The target is a bacterial thioester domain-containing protein.

Target sequence: MDEGTKMKNSLAAMAVVLASGSAYAGFQADYIDITGVGNAIRIDNTANGGINALYAAGHFNFQYDDVGGDRGLGQFSGGTFSTFCIELQTARDAMYEIDQIRNAPNPTPGAVPDYDAVDEAEVAAVISAAVALEWINSDLSAGSNVTNARLAAIQGLIWDAVLDGAVVTANHSGVGTAMSTLSAQIGHVDNPEIFNLQAMVSADSQDQLFIVPLPTAAFAGMLTLAGLGGYKRLNRK

Starting minibinder sequence: MTAAEKLTAASKEAAKENGFDEADFDLDIHFGDEDPDDNEVLVIINIKSKEGNGRFVNAAFVRDDEGDFHLVAFA

Here is the predicted structure of the unmutated complex.
């Protein structure tokens, strides 16, 4: 199924990004802050032996700090990016490895099962729906329709997808409304496919979603392909 | 003391009890919006060591009838 459904624009974007992620041991990212902290999500993890608590939900903001450039992301050092968590521990300055979501460790307290391919697909579906609603861009950055409640809703549905057995609920009615809107968008045929949605992982920091940024040369290659109509032409077969 | 001053003090005490004394760490405390339908308030404490290494923690508080905050979760 998945192999036969990859679309022309996604394949071109995947091809451009392939060189960026697979050769690197890791990169340094420094935690900055959370956008949307005021719109908390309640996670009741007591069925797994954890706790029932409020969690900050929104954009987790980081700075690239890959000093020396020997890990392939050095050209981005000093720049910022935004992402979402896939577990419940702290986010911090760390050396992060890049891995598939399904392979990321899940040290969430309690007996929450490890991530798997279903979790990975469900997270991608949440991101795809959020991009379709223009709440975020395909690189996870804030979209034209972003609000703090919508960022919290995205984070909440990601946690709902990956924290099997936990009960995830909005603490605020605005977030609850946004979660309902986002949930209704999941699975829409017009939602974009999301490729290269990975994890950045560290032993002492919560795992985050990660999309490897495009190098300047790869970006120029994508513009050339799009200018030749490559994206549009691939879908005509 | 104002509610904000009480919550700041409670947040610093929660951090200290969990190993992040403000004497040793730079604490940057951010309050979540109060939810009128829930008596819990979320606080994010951005913590930096004096060497600049950063992280965050969540602290959730409930407010009693006297307006004082009591920690219910720290993560």
């Amino acid at each position: 199924m998945d192999e036969g459904t990859k679309m022309k624009n996604s394949l071109a974007a995947m091809a451009v990004v392939l060189a960026s992620g697979s050769a690197y041991a890791g990169f340094q990212a420094d935690y900055i802050d959370i956008t949307g902290v005021g719109n908390a999500i309640r996670i009741d993890n007591t069925a797994n032996g954890g706790i029932n608590a409020l969690y900050a939900a929104g954009h987790f903001n980081f700075q690239y700090d890959d000093v020396g450039g020997d890990r392939g992301l050095g050209q981005f050092s000093g720049g910022t990016f935004s992402t979402f968590c896939i577990e419940l521990q702290t986010a911090r300055d760390a050396m992060y490895e890049i891995d598939q979501i399904r392979n990321a460790p899940n040290p969430t307290p309690g007996a929450v099962p490890d991530y798997d391919a279903v979790d990975e697909a469900e997270v991608a579906a949440v991101i795809s729906a959020a991009v379709a609603l223009e709440w975020i861009n395909s690189d996870l950055s804030a979209g034209s329709n972003v609000t703090n409640a919508r960022l919290a809703a995205i984070q909440g549905l990601i946690w709902d997808a990956v924290l099997d057995g936990a009960v995830v609920t909005a603490n605020h009615s605005g977030v609850g409304t946004a979660m309902s809107t986002l949930s209704a968008q999941i699975g829409h045929v017009d939602n974009p496919e999301i490729f290269n949605l990975q994890a950045m992982v560290s032993a002492d920091s919560q795992d985050q979603l990660f999309i490897v940024p495009l190098p300047t040369a790869a970006f120029a290659g994508m513009l050339t392909l799009a200018g030749l109509g490559g994206y549009k032409r691939l879908n005509r077969k | 003391m104002t509610a904000a001053e009480k919550l700041t003090a409670a947040s610093k005490e929660a951090a200290k009890e969990n190993g992040f004394d403000e004497a040793d760490f730079d604490l940057d405390i951010h309050f979540g919006d109060e939810d009128p339908d829930d008596n819990e308030v979320l606080v994010i404490i951005n913590i930096k060591s004096k060497e600049g290494n950063g992280r965050f923690v969540n602290a959730a508080f409930v407010r009693d009838d006297e307006g004082d905050f009591h920690l219910v979760a720290f993560a």

All structures and binding outcomes here are computed predictions, with no experimental measurements behind them.

## Design 1: L42V

The starting sequence is the first parent. Its L42, on strand 2, lies against the target's A40, L54, Y55 and A56. Relative to the parent, L42V makes the predicted interaction much weaker.

The variant has no reliably modelled binding position. Valine is shorter than leucine and branches closer to the backbone, so it probably cannot fill this hydrophobic patch.

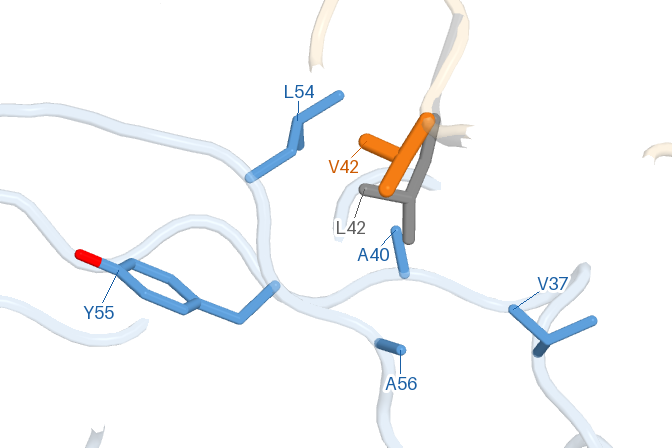
L42V overlaid on the parent's pose, with the old side chain in gray, the new one in orange, and target residues including A40, L54, Y55 and A56 in blue. In every panel, a dashed line is a polar contact in that particular model; the text counts only contacts that most of the models share.

## Design 2: N46Y and F56W

The binder's N46, on strand 2, hydrogen bonds to target Y31, while F56, on strand 3, nestles among the target's Y31, I34, F60, T90 and A91. Looking at N46Y with F56W, the computed binding verdict is strongly unfavorable.

No trustworthy complex emerges. Both mutations add bulk beside target Y31, so crowding is plausible, as is loss of the asparagine's hydrogen bond. Neither mutation can be blamed individually.

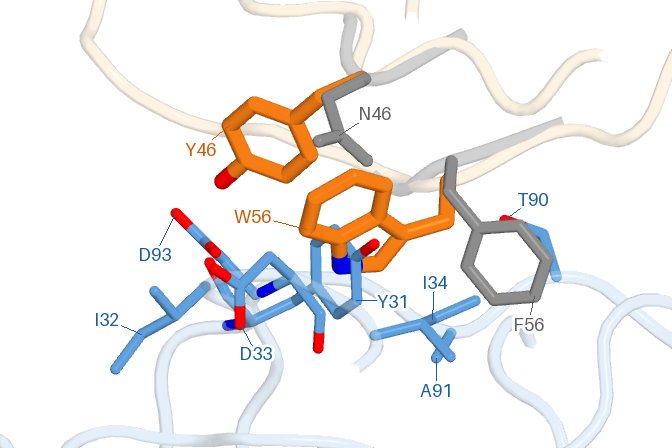
N46Y and F56W overlaid on the parent's pose, near target Y31, I34, T90 and A91.

## Design 3: D33L

On strand 1, the binder's D33 rests against target H172. The D33L variant's predicted binding falls far short of the parent's.

Its placement on the target is uncertain. Leucine cannot hydrogen bond through its side chain, which may make it a poor neighbor for the polar target loop carrying N171 and H172.

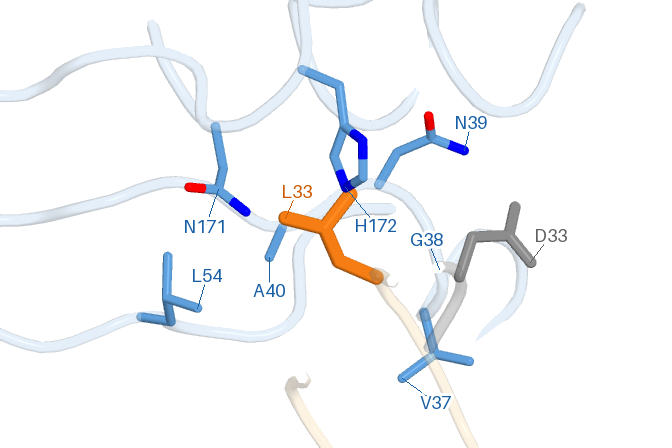
D33L overlaid on the parent's pose, with target residues including A40, N171 and H172.

## Design 4: I44L

The binder's I44, on strand 2, contacts the target's I34, V37 and A56. Basically, I44L pushes predicted binding sharply downward.

There is no dependable pose to inspect. The two side chains are equal in size and similarly hydrophobic, so shape is the likely issue: moving the branch point may spoil the fit near target V37.

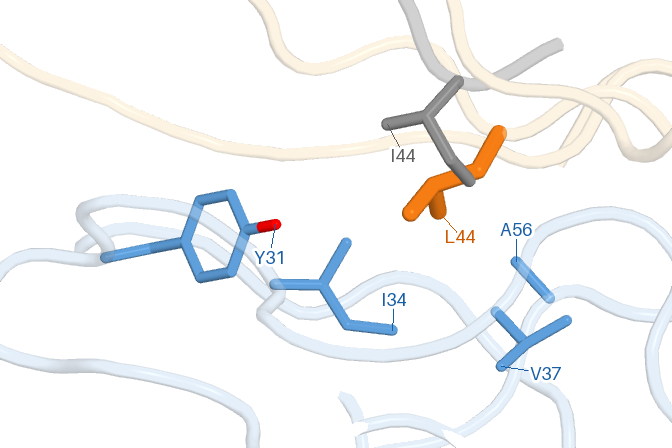
I44L beside target Y31, I34, V37 and A56.

## Design 5: D35H

The binder's D35, on strand 1, touches target N171. With D35H, the modelled complex seems much more loosely bound.

The binder finds no convincing position. Losing a negative charge or adding a ring could matter, but the original contact does not explain so large a drop.

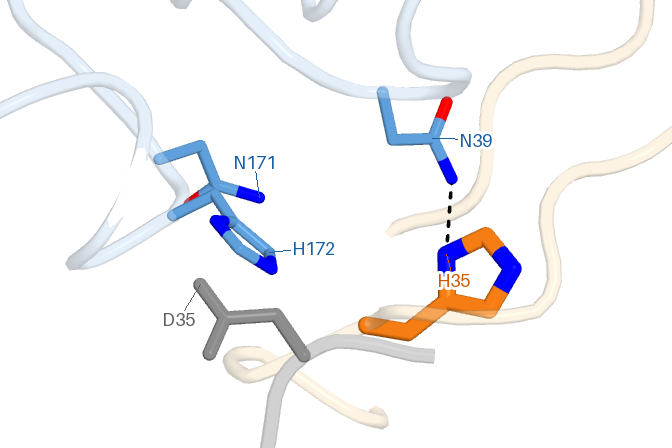
D35H near target N39, N171 and H172.

## Design 6: R55T and N58I

Both positions are on binder strand 3. R55 lies against target R92 despite their shared positive charge, and N58 only grazes target Y55 and A56. Together, R55T and N58I are predicted to make the design bind far worse.

The resulting geometry is unreliable. Any relief of charge repulsion may be outweighed by lost packing at position 55 or the lost amide at 58, but the pair does not separate these effects. The starting sequence remains the parent.

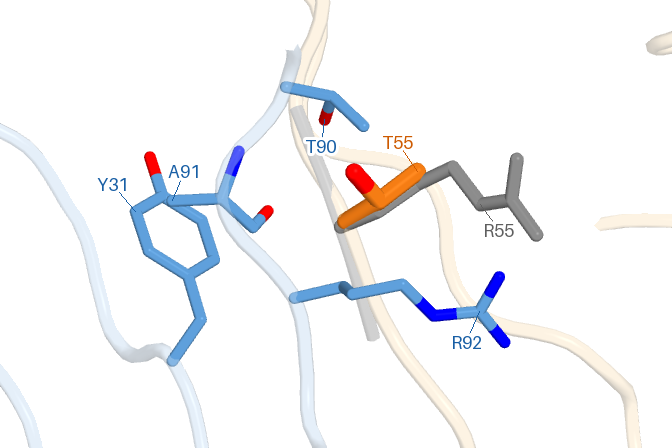
R55T overlaid on the parent's pose, beside target Y31, T90, A91 and R92.

## Design 7: G54K

The binder's G54, on strand 3, hydrogen bonds through its backbone to target D93. Relative to the parent, G54K makes the predicted interaction much stronger.

K54 keeps the backbone bonding, forms a salt bridge with target D93, and leans on both that residue and target Y31. Elsewhere, binder N58 gains contact with target Y55. Lysine probably suits the site because its hydrocarbon stem supplies packing that glycine cannot, while its tip complements the aspartate. This design becomes the parent.

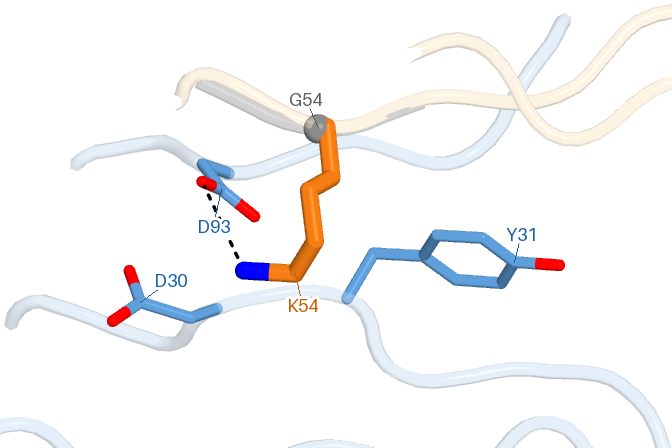
G54K with target D30, Y31 and D93.

## Design 8: R55W

In the new parent, R55 touches target T90 and R92, still placing two positive charges close together. Looking at R55W, the computed verdict on binding is favorable.

W55 lies against target R92, and the neighboring binder residue F56 trades contact with target T90 for A56. The likely benefit is that a broad, neutral ring gives the target's arginine a surface to rest on without repelling it. R55W is carried forward with G54K.

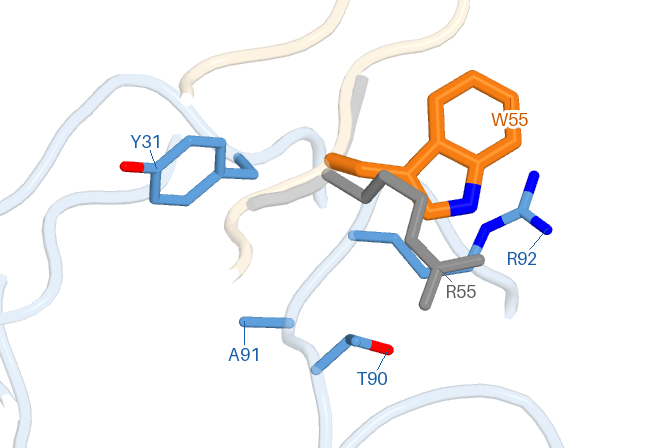
R55W with target Y31, T90, A91 and R92.

## Design 9: H30L and G52S

The binder's H30, on strand 1, has no consistent target contact, and G52, on strand 3, merely brushes target D93. In predicted binding, the H30L and G52S variant underperforms the parent by a wide margin.

No credible bound arrangement appears, and the old contacts do not explain why. Glycine may permit a backbone shape that the binder needs, though either mutation could be responsible.

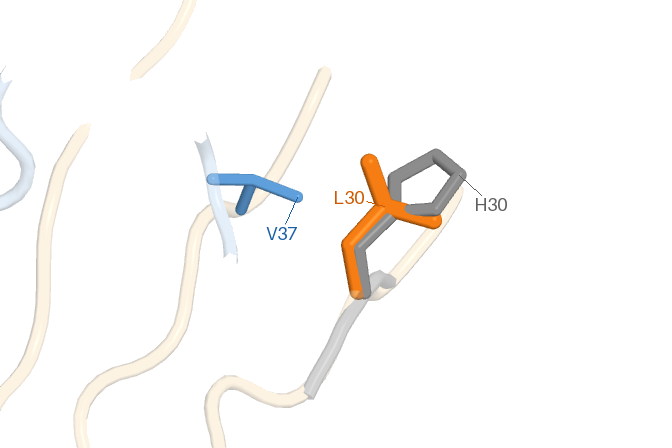
H30L overlaid on the parent's pose, with target V37.

## Design 10: W55K

The parent's W55 sits against target R92. Basically, W55K sends expected binding steeply downward.

K55 makes no lasting contact with the target. Other binder contacts go too: L42 with target A40, F56 with target A56, and the hydrogen bond from N58 to the backbone of target L54. Lysine presumably restores the repulsion with R92 while lacking the flat packing surface of tryptophan or even arginine. W55 stays.

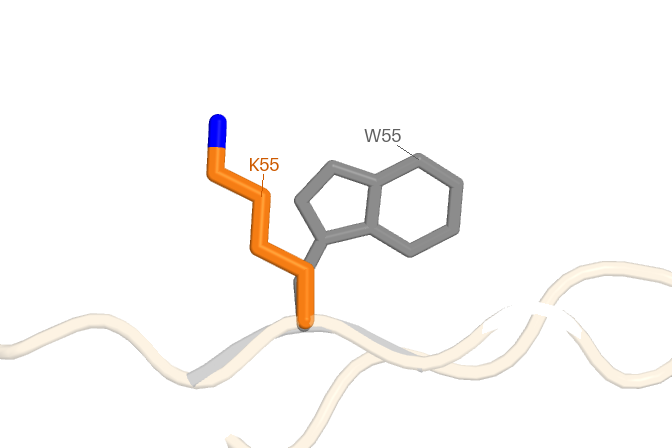
W55K with the parent overlaid on the variant's pose and no target residue near enough to draw.

## Design 11: N58T

The parent's N58 hydrogen bonds to the backbone of target L54 and A56 and touches target Y55. With N58T, the modelled complex seems about as tightly bound as before.

T58 only skims target A56, while binder A75 picks up contact with target Y55. That may offset the lost hydrogen bonds, or they may contribute little in the first place. The parent keeps N58.

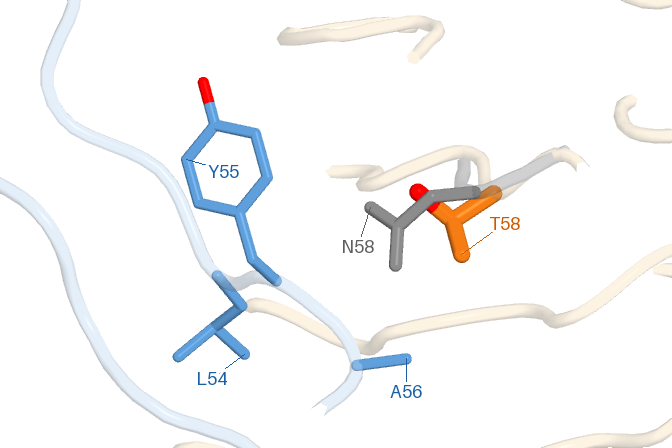
N58T beside target L54, Y55 and A56.

## Design 12: K54Y

The binder's K54 contacts target Y31 and holds target D93 through backbone hydrogen bonds and a salt bridge. K54Y is predicted to make the design bind much worse.

The variant cannot be placed with confidence. Tyrosine cannot form the salt bridge, and its rigid ring may not fit where a flexible lysine does.

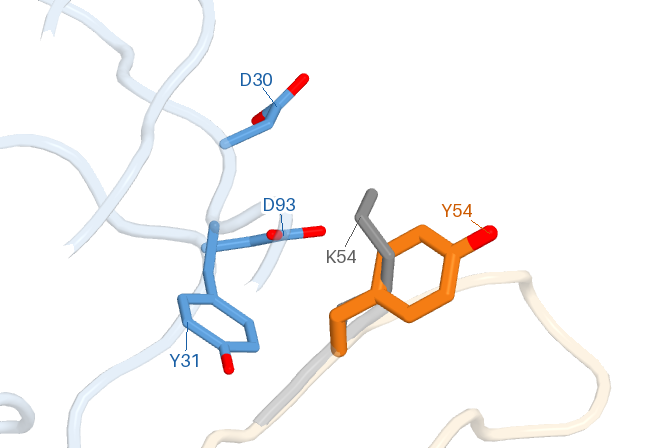
K54Y overlaid on the parent's pose, near target D30, Y31 and D93.

## Design 13: K54E

This mutation reverses the charge of the same binder lysine, which sits against target Y31 and D93. Relative to the parent, K54E makes the computed interaction far weaker.

The binding mode is unresolved. Glutamate is probably repelled by target D93 and perhaps nearby D30. Taken with glycine and tyrosine, this suggests that the site favors a flexible, positively charged side chain.

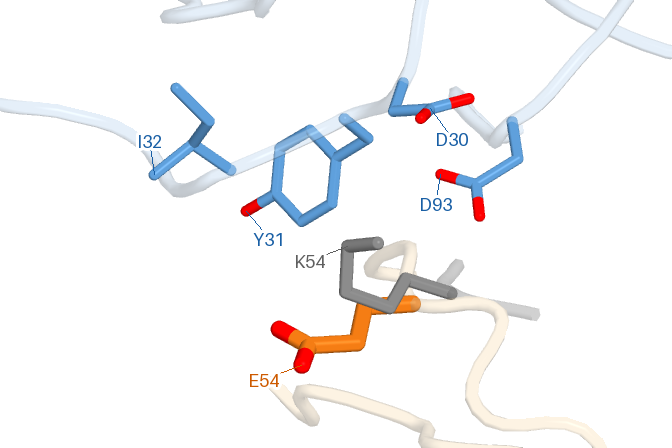
K54E overlaid on the parent's pose, near target D30, Y31, I32 and D93.

## Design 14: F56Q

The parent's F56 is surrounded by target Y31, I34, A56, F60 and A91, and its backbone pairs with that of A91. For F56Q, the predicted binding verdict is heavily unfavorable.

No well-defined complex results. Glutamine could still make the backbone bond, so the likelier problem is a polar amide in a hydrophobic pocket. The tryptophan in design 2 is also consistent with a close fit around phenylalanine, although it came with another mutation.

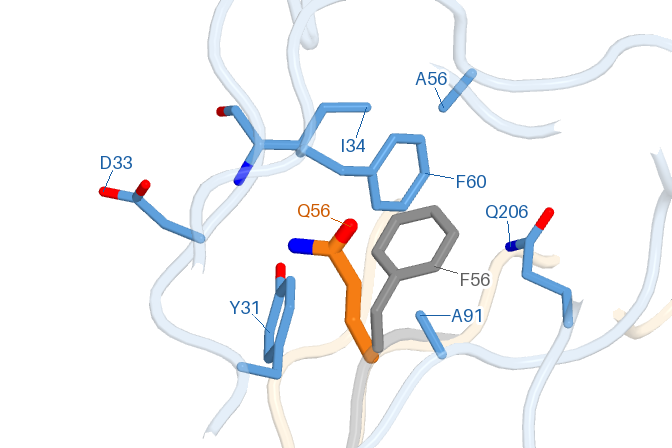
F56Q overlaid on the parent's pose, among target residues including Y31, I34, A56, F60 and A91.

## Design 15: E40Y

On strand 2, the binder's E40 forms a salt bridge with target R42. The E40Y variant's modelled binding trails the parent's badly.

The pose is too uncertain to read contacts from. Losing the charge pair is the simplest explanation, and an aromatic ring apparently cannot compensate from this position.

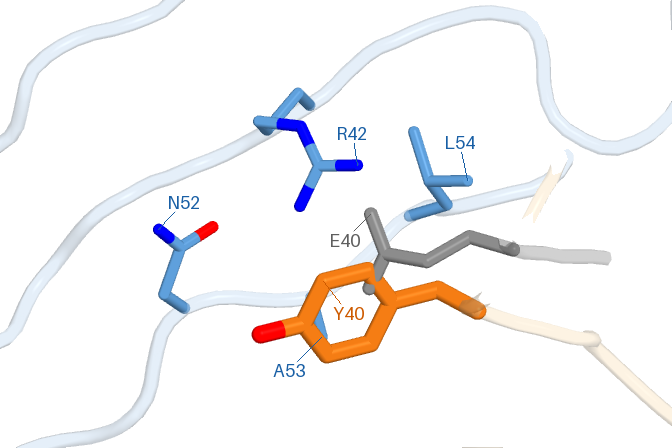
E40Y with target R42, N52, A53 and L54.

## Design 16: D38Y and I44W

The binder's D38, in a loop, also forms a salt bridge with target R42, while I44 touches target V37 and A56. Basically, D38Y and I44W together push predicted binding upward.

Y38 lies against target R42 and N52, and W44 covers target V37 and G38. Binder D33 gains contact with target A40, plus hydrogen bonds to that residue's backbone and to target N171. In exchange, binder F56 loses its packing against target A91, and N58 loses its links to target L54 and Y55.

The rings probably help by covering more target surface, while binder E40 still supplies a charge partner for R42. Tryptophan may reach along the target loop in a way that leucine could not, but neither mutation can be credited alone. Both are kept.

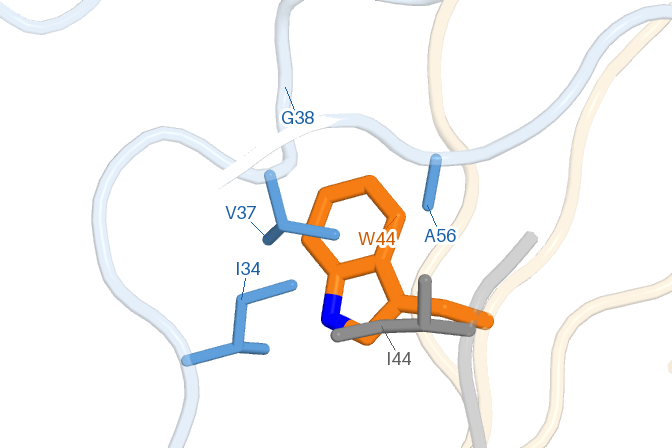
I44W with target I34, V37, G38 and A56.

## What the predictions favor

Design 16 is the best overall, carrying D38Y, I44W, G54K and R55W. Its interface is confidently modelled, and it is predicted to bind far better than the starting sequence.

Final sequence: MTAAEKLTAASKEAAKENGFDEADFDLDIHFGDEDPDYNEVLVWINIKSKEGNKWFVNAAFVRDDEGDFHLVAFA

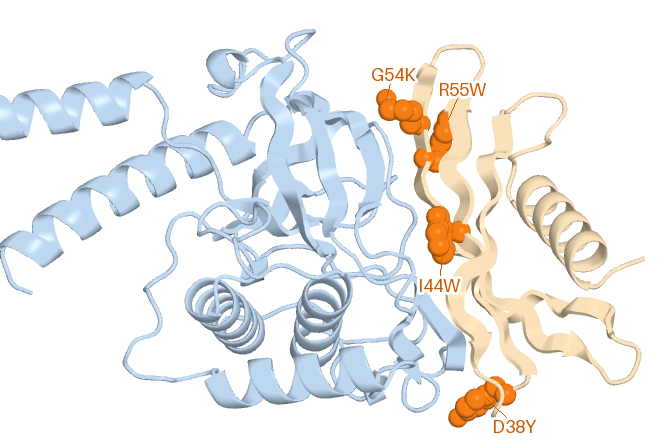
The whole final complex, with the target in pale blue, the binder in pale orange, and side chains that differ from the start as orange spheres.

The predictions favor a hydrophobic center on binder strands 2 and 3, with L42 against target A40, L54, Y55 and A56, and F56 in the pocket lined by target Y31, I34 and F60. Beside it, the clearest gains come from a lysine at 54 to pair with target D93 and a neutral aromatic at 55 to meet target R92. Y38 and W44 are favored as a pair. Around the edge, the predictions favor keeping binder D33, D35 and E40 acidic, facing the target's N171, H172 and R42, while position 58 accepts either asparagine or threonine.

They disfavor a positive charge at binder position 55, glutamate or tyrosine at 54, and a polar amide at 56. Binder H30, N46 and G52 are safest left alone, though the evidence for each comes only from paired mutations. Even conservative swaps in the hydrophobic center call for caution, since both L42V and I44L carry a large predicted cost.